Fitting a minibinder to a bacterial N-acetyltransferase

A surface that mixes charges, hydroxyl groups, hydrocarbon and exposed backbone asks a binder to supply several kinds of chemistry, each in its own place. An N-acetyltransferase from a Rhodospirillaceae bacterium poses this problem across a set of strands and the loops and helices beside them. All structures and binding outcomes here are computed, and none has been tested by experiment.

The target sequence is: MDDTTIRVINDDTVVIANDNTTIGYATFEKASGTLSYIFVNPAFRRRGYGARLLAASEKEAKKPLKPAEPISPLGRKFFSIIAKV

The starting binder, 72 residues long, is: NNLSPEEREEIAILIDLLAHMLENLRELDPEAAAEFAKEYIRAARAKDEEALRRLISEVKRTMRKYGPFGSP

The two are predicted to dock like this:
């Protein structure tokens, strides 16, 4: 049903979109291995798009990513669940 | 210059992505978002791919100050 695409922009940003809108995006820094920002549209939350954004960002960076500081309590919970190593 | 169908699709994606990034930034740093919005409007109207890509990088750097989830 969802015709979603994942694209890499500027080699430092991953976007997931459908025909109508941006579902979410993540920005990262390859050199430092840092996730700079992540957003999932509220209408699409808790459907795994955050994890997909992180995974695609790590694939592009070719390394694990750690969240940039400062980090919210929500962000800490997200990374504790998804980024278990 | 002349835009291929692929270039038009890319520009549309950049425009929509930037709209969301700027909306997110407005909640964190409304003054910076308003400043970026001026260039965003020009670049989007002109379908200026290079300017849109540059703007994504500048907004990214500004948003980084607020952490990955935009905590207050």

The binder's first helix lies along target R7, T22 and Y25, its third helix faces target N10, D12 and E29, and a short strand near its C-terminus reaches target I38. Each design is made from the parent sequence, meaning the best one found so far.

The first design combines F69H and S71D in the binder's strand, and binding is expected to stay level with the parent sequence. F69 rests against target I38, I71, G75, F78 and F79, whereas histidine only grazes the target. D71 gains a salt bridge to target R45 and a backbone hydrogen bond to target I38, which binder P68 loses. Gains and losses may cancel, and neither replacement is kept.

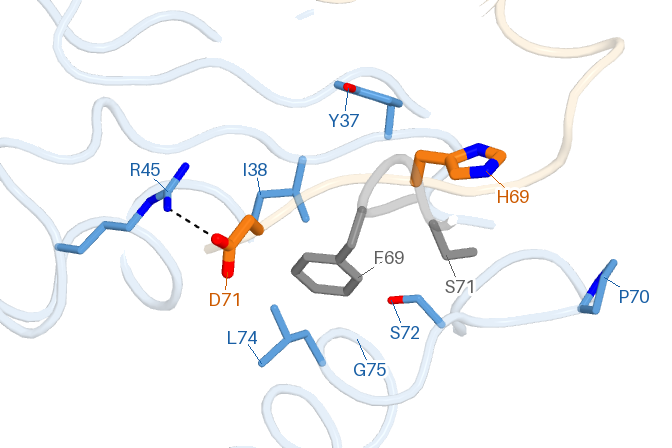
Binder F69H and S71D near target I38, R45 and L74, with old side chains gray, new ones orange and target residues blue. Each close-up shows one of several predicted models, with close polar atoms joined by dashes; the description keeps to bonds found in a majority of the models.

Computationally, the binder carrying K60E and F69M compares unfavorably with the parent sequence. K60, on the third helix, forms a salt bridge with target D12 and a hydrogen bond to the backbone of target F28. Glutamate loses both, retaining only contact with target T27. M69 trades the phenylalanine's packing for contact with target Y37 and a backbone bond to target I38. Placing an acid near an aspartate is a plausible cost, although the two effects cannot be separated.

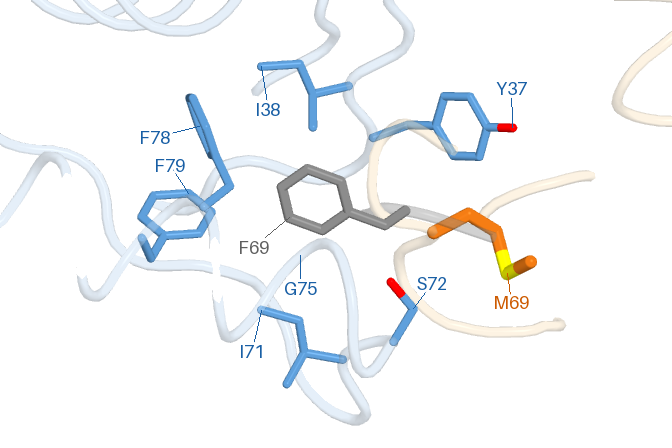
Binder F69M among target Y37, I38, F78 and F79.

R53H, also on the third helix, appears to compromise predicted binding. Histidine touches and hydrogen bonds to target N10 just as arginine does, so the local contacts do not explain the decline. Farther along, binder K60 loses its bond to the backbone of target F28. R53 stays.

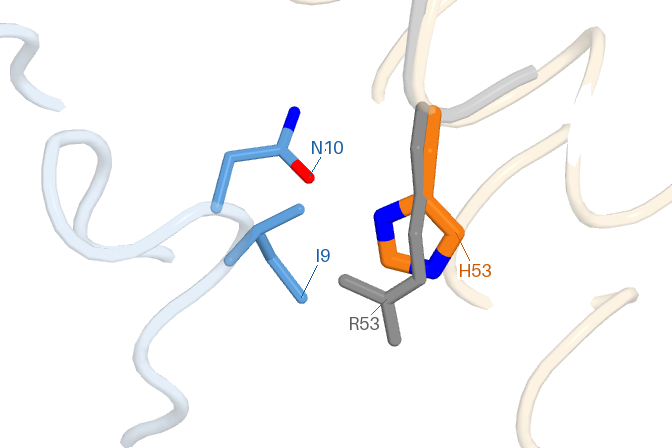
Binder R53H beside target I9 and N10.

Relative to the parent sequence, K60R is predicted to favor complex formation. Arginine preserves the lysine's salt bridge to target D12, its packing against target D12 and T27, and its bond to the backbone of target F28. With the partners unchanged, the reason is uncertain, but the broad guanidinium group may serve the carboxylate and backbone together with better geometry. K60R enters the parent sequence.

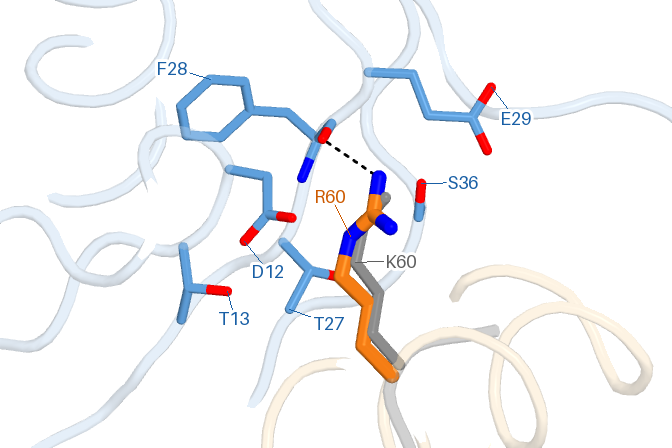
Binder K60R with target D12, T27 and F28.

For L17F, on the first helix, the direction of predicted binding is sharply downward. Leucine fits against target V15 and Y25, but with phenylalanine the binder cannot be placed reliably, so there are no new contacts to interpret. The rigid ring may be too large for the space. Leucine is retained.

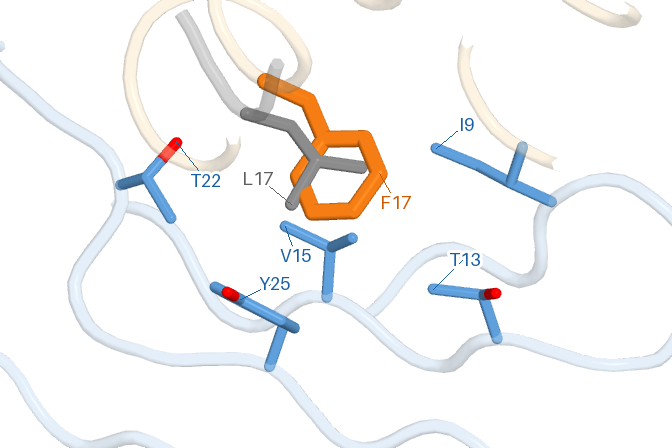
Binder L17F with target V15, T22 and Y25.

Once D16T and R64Y are introduced, binding is expected to fall far below that of the parent sequence. On the first helix, D16 hydrogen bonds to both the side chain and backbone of target T22, while threonine merely leans against target T21 and T22. On the third, R64 forms a salt bridge with target E29, while tyrosine offers uncharged contact with target E29, S36 and A68. Both exchange a polar interaction for packing, and either could be responsible.

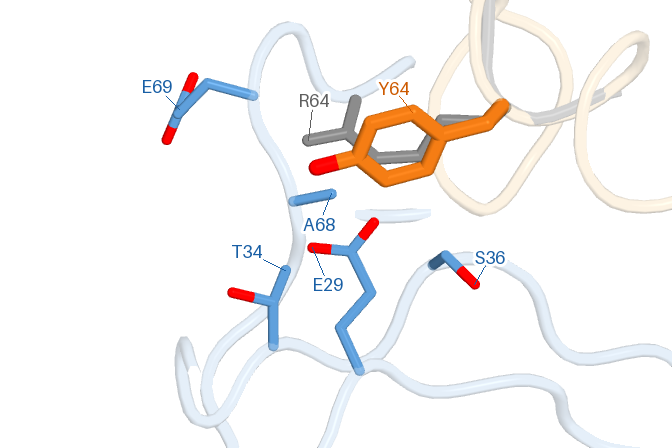
Binder R64Y near target E29, S36 and A68.

In the computed comparison, D16K fares far worse than the parent sequence. Lysine only brushes target D19 and T22, and the aspartate's hydrogen bonds disappear, along with the bond from the backbone of binder L17 to target T22. A long hydrogen bond donor is probably a poor substitute for a short acceptor here, even with a target acid nearby.

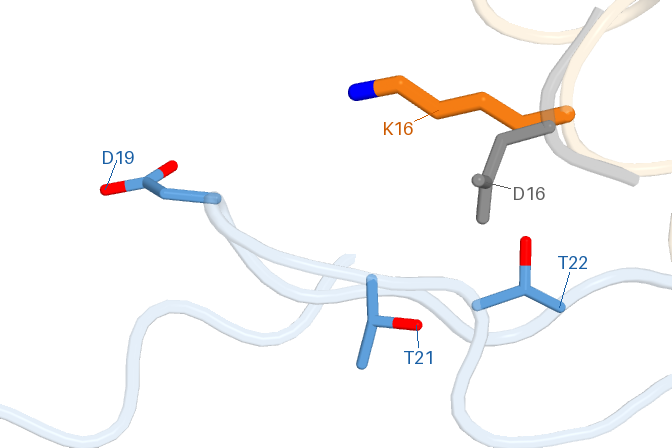
Binder D16K beside target D19, T21 and T22.

Together, E9K and F69K appear neutral for predicted binding. The first turns a salt bridge with target R7 into a close approach of like charges, and the second abandons the phenylalanine's hydrophobic contacts. New contacts elsewhere, including binder D16 with target T21 and binder I56 with target I9, may compensate. Alternatively, neither original side chain may contribute much in this arrangement. The parent sequence is unchanged.

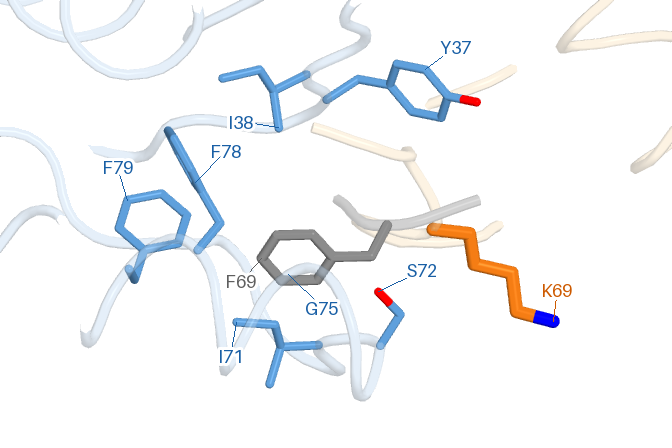
Binder F69K with target I38, S72, F78 and F79.

Relative to the parent sequence, D16M strongly disfavors the modelled complex. Methionine touches target T21 but makes neither of the aspartate's hydrogen bonds to target T22. Designs with threonine, lysine and methionine here all lose those bonds and all fare much worse, which suggests a particular need for the compact carboxylate.

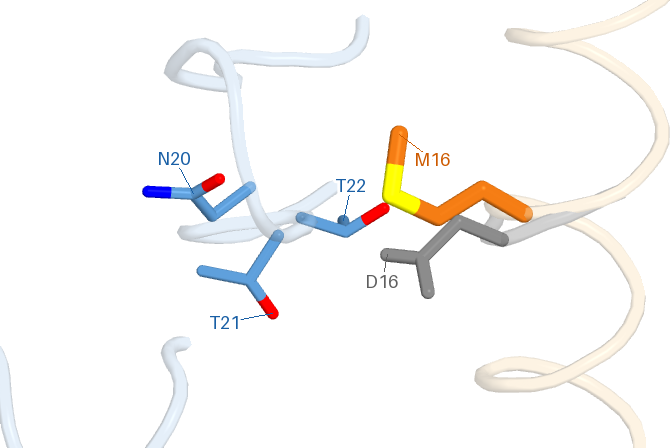
Binder D16M beside target N20, T21 and T22.

With S57F, on the third helix, predicted binding moves downward. Serine scarcely reaches target N10, and phenylalanine only skims target N10 and D12. No lost contact explains the result, but a hydrophobic ring left exposed beside a polar patch may be a liability. Serine stays.

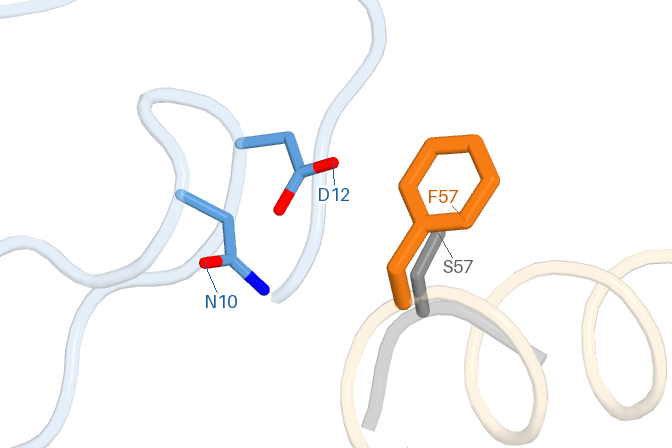
Binder S57F near target N10 and D12.

When E10M and G70F are made together, binding is expected to increase over the parent sequence. M10, on the first helix, packs against target R7 in place of the glutamate's salt bridge. In the strand, G70 hardly meets the target, whereas F70 nestles among target L35, S36, Y37, I38, P67, I71, G75 and F79, taking over much of the patch that binder F69 occupied. On either side of it, the backbone of binder F69 pairs with target S36 and I38, and that of binder S71 with target I38 and V40. A buried ring supporting a paired strand is the likelier source of the gain, though neither replacement is tested alone. Both are carried forward.

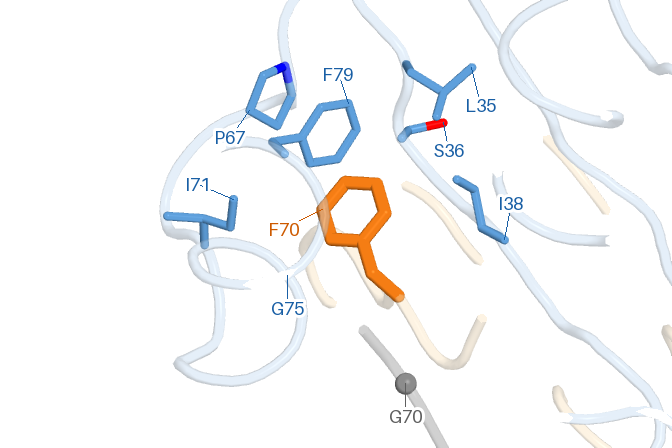
Binder G70F among target L35, I38, P67, I71 and F79, with the old binder laid onto the new pose.

Computationally, the H20M design binds comparably to the parent sequence. Histidine, on the first helix, lies against target T22 and F39, and methionine keeps both while adding target Y25. However, binder M10 leaves target R7, and binder D16 loses its bonds to target T22. The extra packing may offset this, or those bonds may be only part of the aspartate's value. H20 is retained.

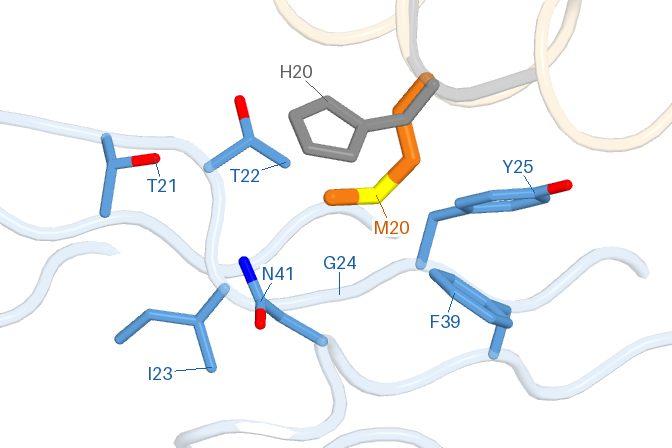
Binder H20M with target T22, Y25 and F39.

L17A appears to weaken binding in the model. Alanine keeps the contact with target V15 and the backbone bond to target T22, but no longer reaches target Y25. Taken with the phenylalanine result, this suggests a space suited to leucine, where too little bulk costs less than too much.

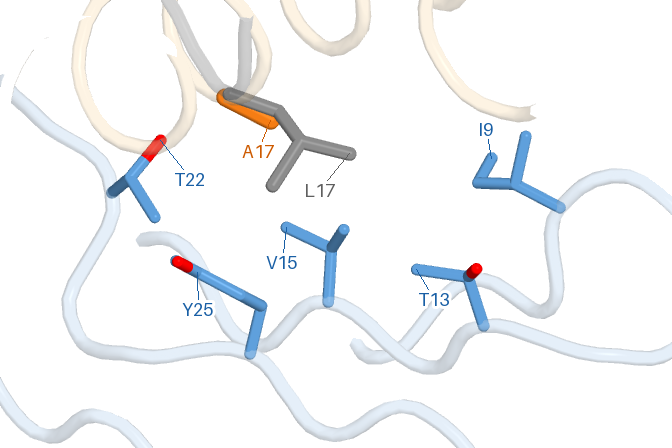
Binder L17A with target V15, T22 and Y25.

Compared with the parent sequence, F70Q with S71E is predicted to disfavor complex formation. Neither new residue holds a lasting contact with the target. The ring's packing is gone, as are the serine's bonds to target I38, V40 and R45, and even unchanged binder F69 loses its backbone pairing. The strand's attachment seems to depend on its side chains, although the blame cannot be assigned to just one.

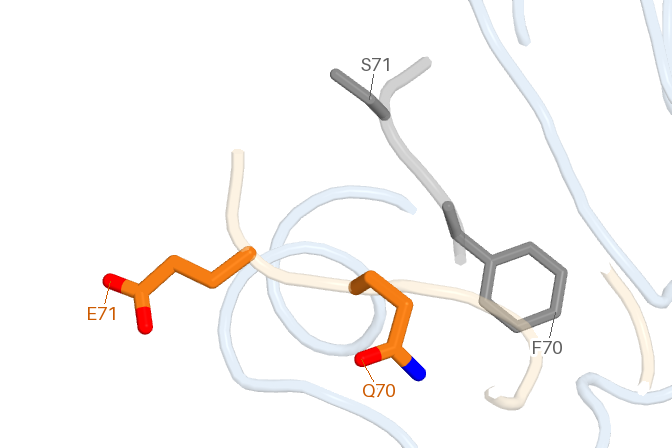
Binder F70Q and S71E, with the old binder laid onto the new pose and no target residue close enough to draw.

For I13N with P72Q, the predicted trend in binding is downward. Asparagine, on the first helix, still lies against target R7 as isoleucine does. At the binder's end, glutamine retains the proline's contact with target F78 and adds a backbone bond to target R46. Reduced hydrophobicity at binder position 13, a more flexible terminus or the loss of the bond from binder L17 to target T22 could outweigh that addition.

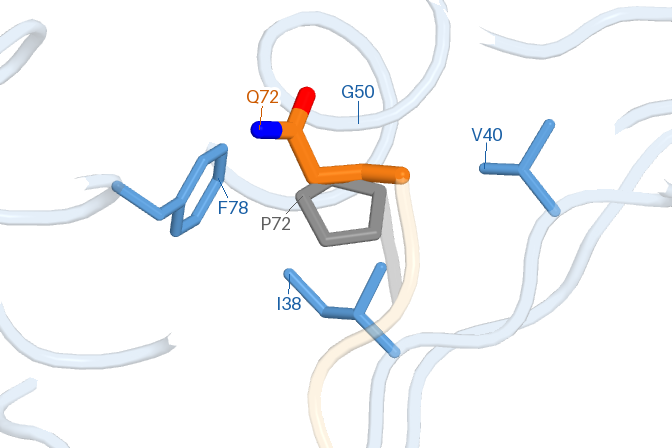
Binder P72Q near target I38, V40, G50 and F78.

With I13E alone, binding is expected to decrease relative to the parent sequence. Glutamate packs against target R7 but forms no salt bridge with it, despite the opposite charge. An arginine also presents a hydrocarbon stem, and isoleucine may cover this without the cost of stripping water from a polar group. That reading would fit asparagine too.

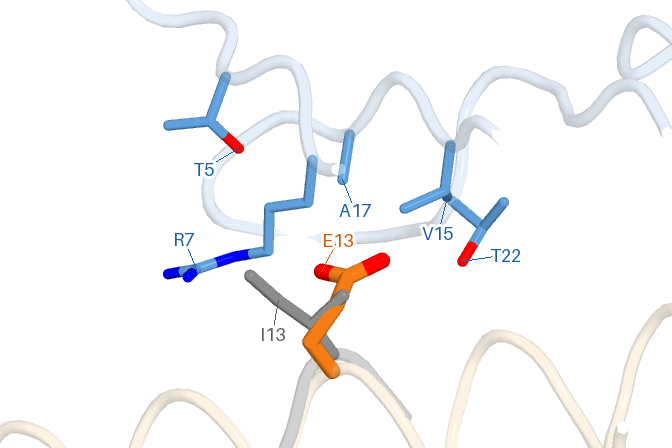
Binder I13E near target T5, R7 and V15.

P68L combined with S71E appears to compromise computed binding. P68, in the loop before the strand, touches target S36, A68, E69 and P70. Leucine instead reaches into the patch around target L35, I71 and F79, while binder F70 loses target L35 and S36. E71 gains a salt bridge with target R45 but gives up the serine's backbone pairing with target I38 and V40. The new contacts may come at the price of a displaced strand, and neither replacement is kept.

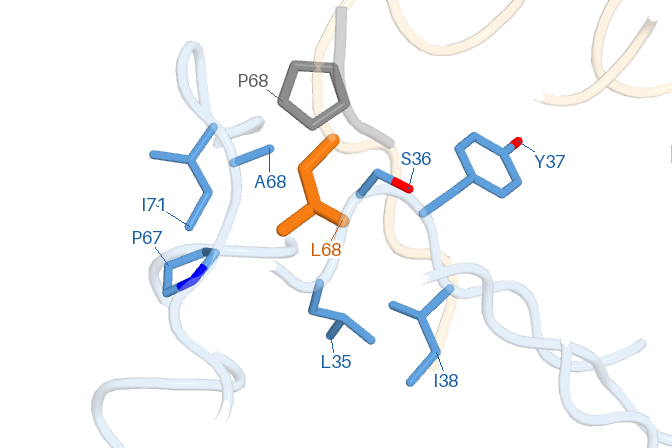
Binder P68L among target L35, S36, Y37, P67 and I71.

Relative to the parent sequence, I56F with S71T is predicted to disfavor the complex strongly. On the third helix, I56 only grazes the target, whereas phenylalanine presses against target I9 and T13. Threonine keeps the serine's hydrogen bonds and adds others to the backbone of target I38 and V40. Binder N24 loses its bond to target Y25, but the contacts do not readily explain so large a decline. Either bulkier side chain might introduce strain.

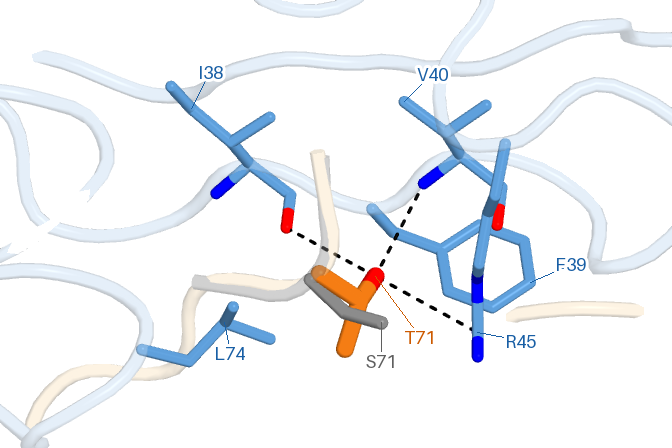
Binder S71T with target I38, V40 and R45.

The best design overall carries E10M, K60R and G70F. Its predicted binding is far better than that of the starting binder, and its interface is modelled with confidence.

Its sequence is: NNLSPEEREMIAILIDLLAHMLENLRELDPEAAAEFAKEYIRAARAKDEEALRRLISEVRRTMRKYGPFFSP

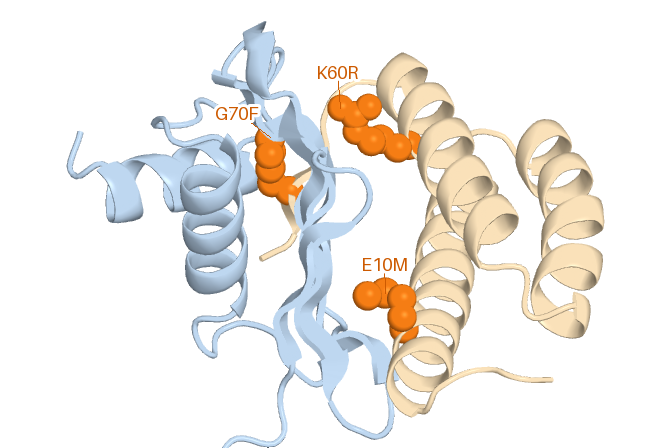
The whole final complex, with the target pale blue, the binder pale orange and the side chains that differ from the start as orange spheres.

The predictions favor a binder that holds this target in three places. On the first helix, they favor aspartate at position 16 facing target T21 and T22, leucine at 17 against target V15 and Y25, and hydrophobic isoleucine at 13 against target R7. On the third helix, they favor arginine at 60, bridging target D12 and the backbone of target F28, and arginine over histidine at 53. The best design also keeps binder R64 paired with target E29. In the strand, they favor phenylalanine at 70 in the hydrophobic patch around target I38 and F79, with P68 and S71 nearby and the backbone paired along target S36 to V40, although this evidence comes from combined replacements.

The predictions argue against replacing binder D16, enlarging or shrinking binder L17, making position 13 polar and placing an aromatic ring at 57. Less certainly, they discourage an acid at 60, added bulk at 56 or 71, and any new contact gained at the expense of the strand's backbone pairing.